# Designing a minibinder against a response regulator receiver protein

The target is a response regulator receiver protein from Planctomycetota.

Target sequence: MASDSDSAMNDSDVISQASGSDDSSPSTGMVVFLSGDLIFASRVRAAATGAGLEFKLAGNLPEQSEHPVRFIVVDLSTRSKVVDGLMADVNQRFPDAQVIAYAPHVQVQRIRDARQHGIPTVLTRGQFNEGLTAMFEQ

Starting binder sequence: GLYEFEVTDPKTGKTLRYTAKTKNIEVIAKELEKKFKEEFGGEPDEDDMEFLMKALEFIEYVLKNQ

Computed backbone of the complex, before any changes:
């Protein structure tokens, strides 16, 4: 592969970038996003970066983290089953993390189930999206 | 013109080649997932999803800044 660093336009040039190396200090806080939605993951990562936080996309709660976990965000549309046992795991692994879940307004049963499993903040997708830019500012 | 992207996940060594025929990021996201499945024969795992997200971010950045 010869043409791997080019950002020039409109040609069939090959552009390569695949690293998201963490440059921050070990004390930098982290947002863990439990979701299968690539578009929303990119938006949540941008909000985390804007607040000076690291970002991790996962399907399940990590066993450990190199950074203090400040927020755990759950996309109930793609990860509704993760809520079973989630708060117990968070209290054990990342007790200082704020847990926020969201779902489309019409998914009433997913919202109710998340609340019944003890998630302290459950938003509609609209509420989450509207507040996202400032969500991780502490 | 067409933009051809080649991205390599440094964590797994997996490489995707993708030719963008649109600037619509929702279409690109679907095409990246499809390309991944075709190339690697299965659903992306958690590390693969992070790779795809970062690839999508890079592609979006290039397309918006051109």
């Amino acid at each position: 592969m010869a043409s791997d660093s080019d950002s020039a336009m409109n040609d069939s040039d090959v552009i390569s970038q695949a690293s998201g190396s963490d440059d921050s200090s070990p004390s930098t806080g982290m947002v863990v996003f439990l979701s299968g939605d690539l578009i929303f993951a990119s938006r949540v990562r941008a909000a985390a970066t804007g607040a000076g936080l690291e970002f991790k996309l996962a399907g399940n709660l990590p066993e450990q983290s190199e950074h203090p976990v400040r927020f755990i965000v759950v996309d109930l549309s793609t990860r509704s089953k993760v809520v079973d046992g989630l708060m117990a795991d968070v209290n054990q692994r990342f007790p200082d993390a704020q847990v926020i879940a969201y779902a489309p307004h019409v998914q009433v049963q997913r919202i109710r189930d998340a609340r019944q499993h003890g998630i302290p903040t459950v938003l509609t997708r609209g509420q989450f999206n509207e507040g996202l830019t400032a969500m991780f500012e502490q | 013109g067409l933009y051809e992207f080649e991205v390599t996940d440094p964590k797994t060594g997996k490489t995707l080649r993708y030719t963008a025929k649109t600037k619509n990021i929702e279409v690109i996201a679907k095409e990246l997932e499809k390309k991944f499945k075709e190339e690697f024969g299965g659903e992306p795992d958690e590390d693969d999803m992070e790779f795809l997200m970062k690839a999508l971010e890079f592609i979006e950045y290039v397309l918006k800044n051109q």

All structures and binding outcomes described here come from computation, not measurement.

## The polar contacts of helix 2

The first design mutates the binder's Glu46 to Arg and Phe51 to Leu, and it ranks lower than its parent, the starting sequence. Glu46, on helix 2, rests against target Ala58 and Gly59 and hydrogen-bonds to the Gly59 backbone, while Phe51 has no lasting contact. The mutant cannot be placed reliably. Arginine may be unable to replace that hydrogen bond, though Leu51 could also contribute.

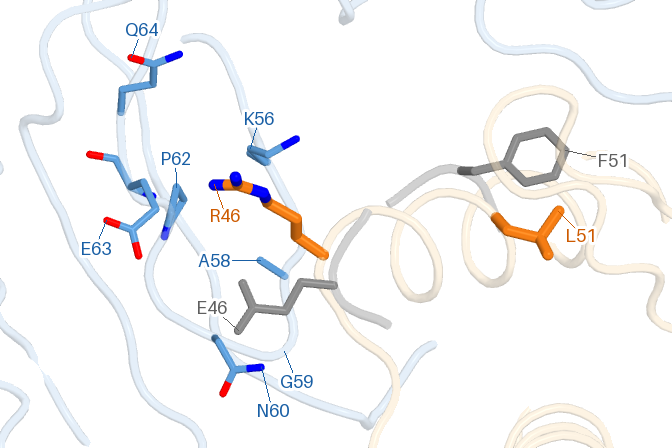
Glu46 to Arg and Phe51 to Leu near target Ala58, Gly59 and Asn60, with old side chains gray, new ones orange and target residues blue. Dashes in these pictures mark polar contacts in a single prediction; a bond that most other predictions lack is treated as absent in the text.

Mutating Glu4 to Arg and Glu57 to Tyr in the same parent is predicted to weaken binding. Glu4 sits on strand 1, off the interface, but Glu57 hydrogen-bonds to target Ser42 and forms a salt bridge with target Arg45. No convincing pose emerges, plausibly because tyrosine lacks the charge for that pairing.

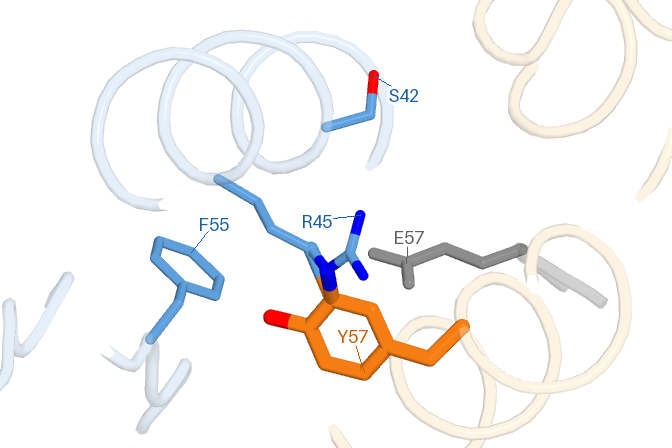
Glu57 to Tyr beside target Ser42, Arg45 and Phe55.

With Glu33 to Met and Glu46 to Asp, the design ranks far higher and becomes the parent. The binder shifts, and Met33 on helix 1 only grazes target Leu38, where the glutamate was packed. Asp46 keeps the contact with target Ala58 and the hydrogen bond to Gly59. A shorter acid may seat helix 2 better, but the contacts do not show which mutation matters.

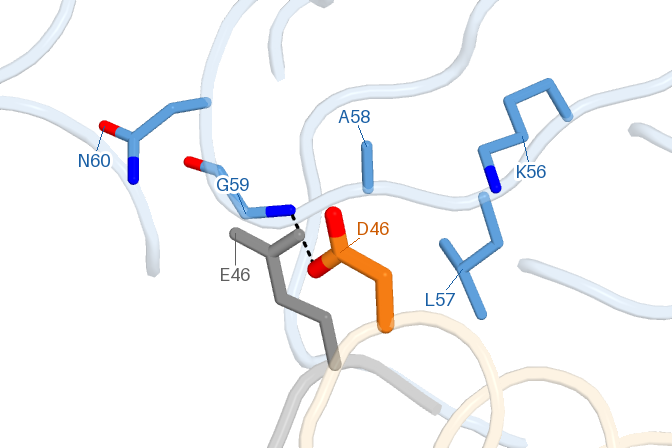
Glu46 to Asp beside target Leu57, Ala58 and Gly59.

The calculation favors Asp47 to Glu with Glu50 to Val, so both are carried forward. Position 47 holds no stable contact either way. Glu50 lies against target Leu57 and hydrogen-bonds to its backbone, whereas valine just brushes it in a shifted pose. These reduced contacts do not explain the gain.

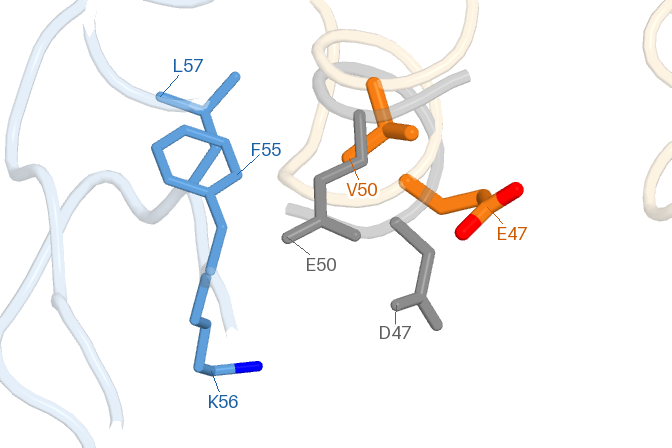
Glu50 to Val and Asp47 to Glu, with target Phe55, Lys56 and Leu57.

## Around target Leu38 and Ile39

Combining Glu26 to Leu, Met49 to Trp and Lys54 to Glu makes predicted binding much weaker. In the parent, Glu26 meets target Ile39, Met49 covers target Gly36 and Leu38, and Lys54 lies near the like-charged target Arg45. The mutant has no dependable pose. Reversing the charge at 54 looks helpful on paper, so the bulky indole or the loss of Glu26 may outweigh it.

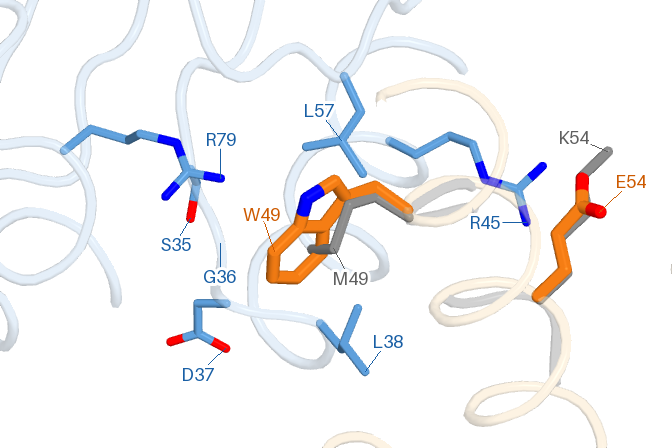
Met49 to Trp and Lys54 to Glu, overlaid on the parent's pose near target Gly36, Leu38 and Arg45.

Ala29 to Lys, Leu52 to Tyr and Leu56 to Ala together are strongly disfavored. The original residues form a nonpolar face, with Ala29 on target Ile39, Leu52 on target Leu38 and Leu56 on both. Enlarging two side chains while trimming the third probably spoils that fit, and the binder's placement becomes uncertain.

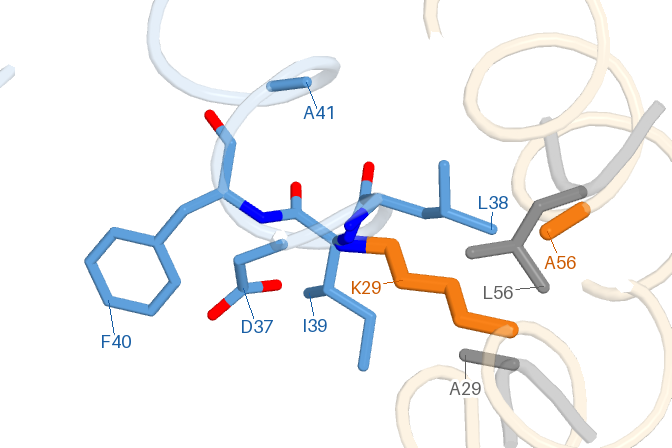
Leu56 to Ala and Ala29 to Lys, superposed on the parent's pose by target Leu38 and Ile39.

The next design carries Met33 to Trp, Asp46 to Met and Leu52 to Gly, and ranks far lower. In the current parent both Met33 and Leu52 press against target Leu38, while Asp46 bonds to the target's Gly59 backbone. There is no trustworthy new pose to inspect, but methionine is a poor hydrogen-bond partner, and glycine may both leave a cavity and loosen the helix.

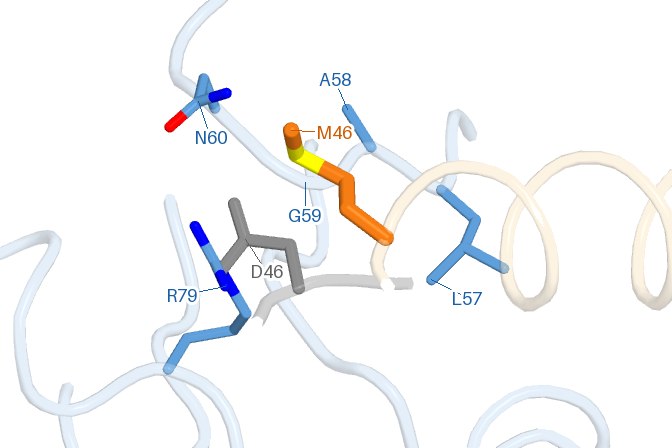
Asp46 to Met near target Ala58, Gly59 and Asn60.

Predicted binding falls sharply with Glu26 to Asp, Met49 to Asp and Met53 to Lys. The parent's Met53 nestles among target Ala41, Ser42, Arg45 and Phe55, with Met49 on target Leu38 and Glu26 on target Ile39. No clear binding mode remains. Burying two charges is probably costly, particularly with the lysine approaching target Arg45.

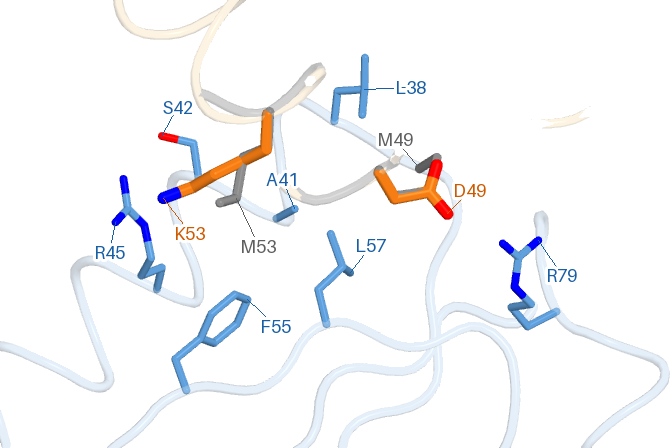
Met53 to Lys and Met49 to Asp, laid onto the parent's pose among target Leu38, Arg45 and Phe55.

Ile25 to Met, Met53 to Phe and Leu56 to Asn also rank far below the parent. Ile25 normally contacts target Ile39, and Leu56 spans target Leu38 and Ile39. The complex is no longer well defined. Asparagine is likely too polar for that patch, and a rigid ring may not fit where the flexible Met53 does.

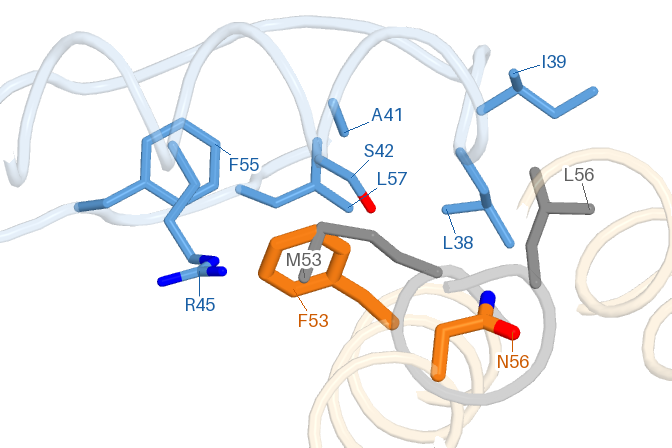
Met53 to Phe and Leu56 to Asn, with target Leu38, Ile39, Ser42 and Phe55.

## The middle of helix 2

A design with Gly1 to Gln, Glu4 to Asn and Val50 to Tyr is predicted to strengthen binding, and it takes over as parent. Positions 1 and 4 make no persistent contact before or after. Where valine skims only target Leu57, tyrosine also reaches lightly to target Arg45 and Phe55. That wider coverage may help, although the other two mutations cannot be discounted.

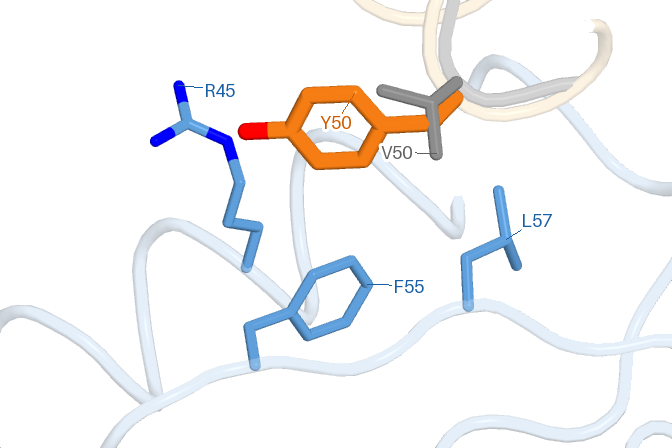
Val50 to Tyr beside target Arg45, Phe55 and Leu57.

On this parent, Met49 to Asp with Met53 to Lys is heavily disfavored. The methionines cover the target from Gly36 and Leu38 across to Arg45 and Phe55, and without them the binder again finds no reliable placement. Glu26 is untouched this time, so the charged pair is enough to cause the loss.

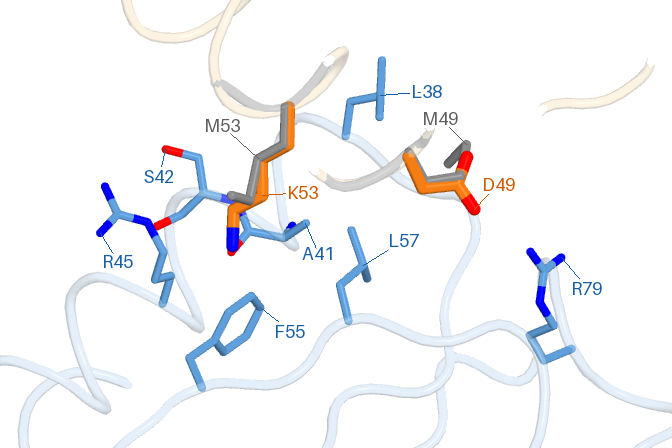
Met53 to Lys and Met49 to Asp, overlaid on the parent's pose near target Leu38, Ala41 and Arg45.

Mutating Met53 to Tyr, Lys54 to Gln and Leu56 to Asp greatly weakens predicted binding. The binder adopts a different pose, in which Tyr53 leaves the methionine's site and merely grazes target Leu57, and Gln54 has no regular partner. Asp56 gives up target Leu38 and Ile39 for contact with target Leu57 and a salt bridge to Arg45. Better charge pairing apparently cannot repay the lost nonpolar packing.

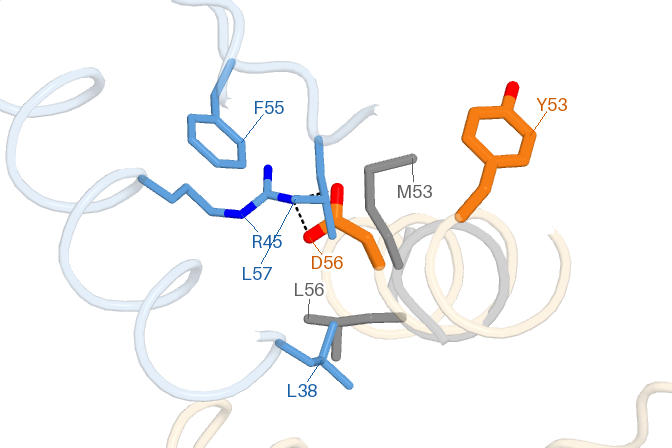
Met53 to Tyr and Leu56 to Asp near target Leu38, Arg45 and Leu57, with the parent laid onto the new pose.

Met49 to Trp with Tyr50 to Phe ranks much lower. Trp49 keeps target Gly36 and Leu38 and adds Leu57, while Phe50 makes the same light contacts as tyrosine. The binder shifts, however, so that Met53 gains target Leu57 and Met33 loses target Leu38. The indole may lever helix 1 away, though the missing hydroxyl could matter too.

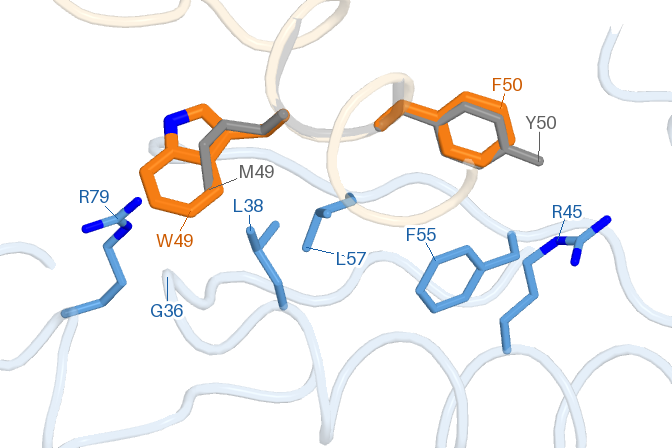
Met49 to Trp and Tyr50 to Phe near target Gly36, Leu38 and Leu57, with the parent superposed on the new pose.

## The edges of the interface

The calculation strongly disfavors Glu26 to Leu with Glu57 to His. Leu26 still lies against target Ile39. His57 retains the hydrogen bond to target Ser42, but not the packing there or the salt bridge to target Arg45. As the pose shifts, Met33 leaves target Leu38, while Phe51 and Met53 pick up target Ile15 and Leu57, respectively. The missing salt bridge is a likely cause, but Leu26 is not cleared.

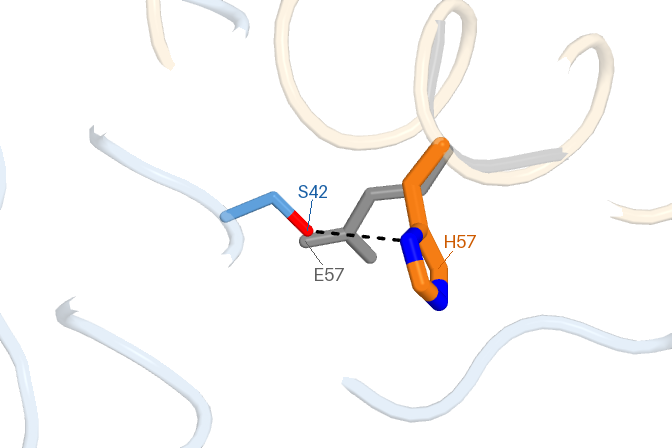
Glu57 to His beside target Ser42, with the parent overlaid on the new pose.

Predicted binding is far weaker with Ala29 to Gln, Asp46 to Glu and Met49 to Gln. Gln29 stays on target Ile39 and adds a hydrogen bond to the Leu38 backbone. Glu46 trades its bond to target Gly59 for a salt bridge with target Lys56, and Gln49 makes only glancing contacts. The shift takes Glu26 off target Ile39 and Met33 off target Leu38, while Met53 exchanges target Arg45 for Leu38. New polar bonds again seem a poor substitute for packing.

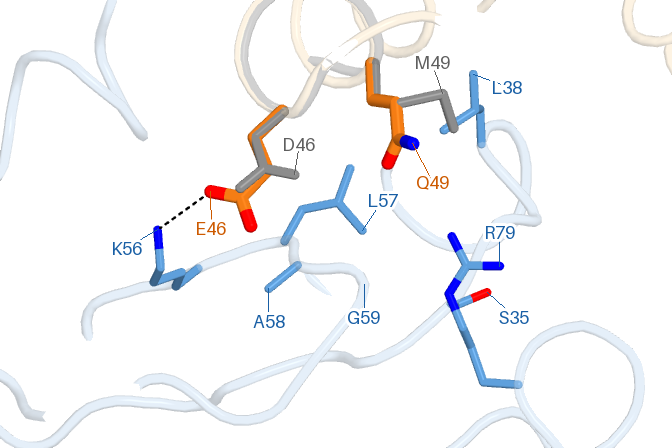
Asp46 to Glu and Met49 to Gln near target Leu38, Lys56 and Gly59, with the parent laid onto the new pose.

Asp46 to Glu, Met49 to Asn and Tyr50 to Glu give a design that ranks far lower, leaving the parent in place. Its pose is unresolved. The longer acid may disturb the bond to target Gly59, asparagine probably covers target Leu38 poorly, and Glu50 offers no ring to target Arg45 and Phe55.

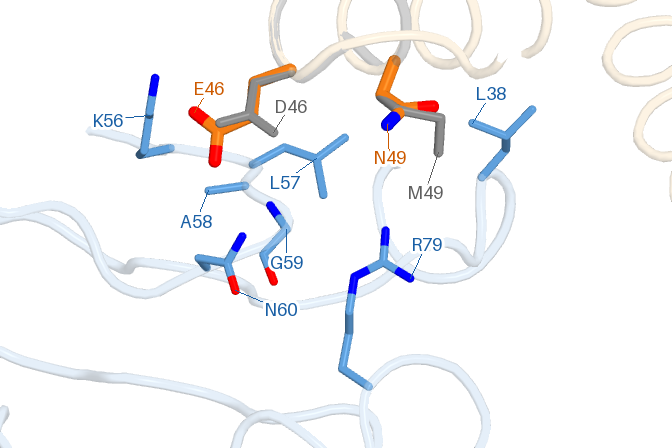
Asp46 to Glu and Met49 to Asn, superposed on the parent's pose near target Leu38, Ala58 and Gly59.

## The interface as a whole

The best design carries Gly1 to Gln, Glu4 to Asn, Glu33 to Met, Glu46 to Asp, Asp47 to Glu and Glu50 to Tyr. It ranks far above the start, and its interface is predicted with confidence.

Its sequence is: QLYNFEVTDPKTGKTLRYTAKTKNIEVIAKELMKKFKEEFGGEPDDEDMYFLMKALEFIEYVLKNQ

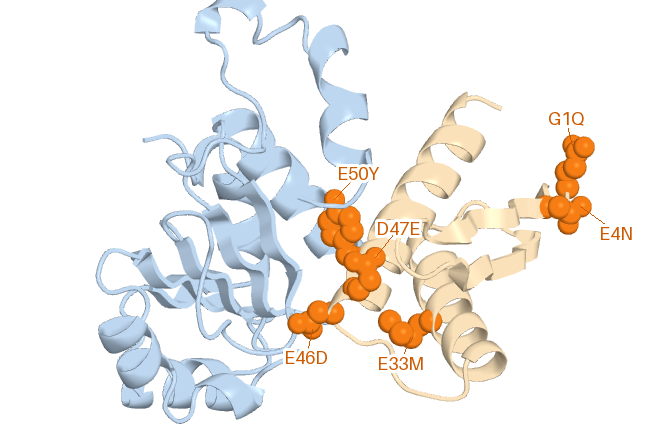
The final complex, with the target pale blue, the binder pale orange and side chains that differ from the start as orange spheres.

The predictions favor a snug nonpolar face over target Leu38 and Ile39, built from binder Ile25, Ala29, Met33, Met49, Leu52 and Leu56, with Glu26 alongside. They also favor a flexible Met53 against target Ala41, Ser42, Arg45 and Phe55. Two binder acids flank this core: a short Asp46 for the target's Gly59 backbone, and Glu57 for target Ser42 and Arg45. Tyrosine is accommodated at binder position 50.

Because the mutations come in groups, each positional preference is an inference. On that footing, the calculation disfavors charged or polar replacements at binder positions 49, 53 and 56, aromatic rings at 49 and 53, truncation of Leu52 or Leu56, and loss of either flanking acid. It also disfavors extra polar bonds that come at the expense of packing on target Leu38 and Ile39.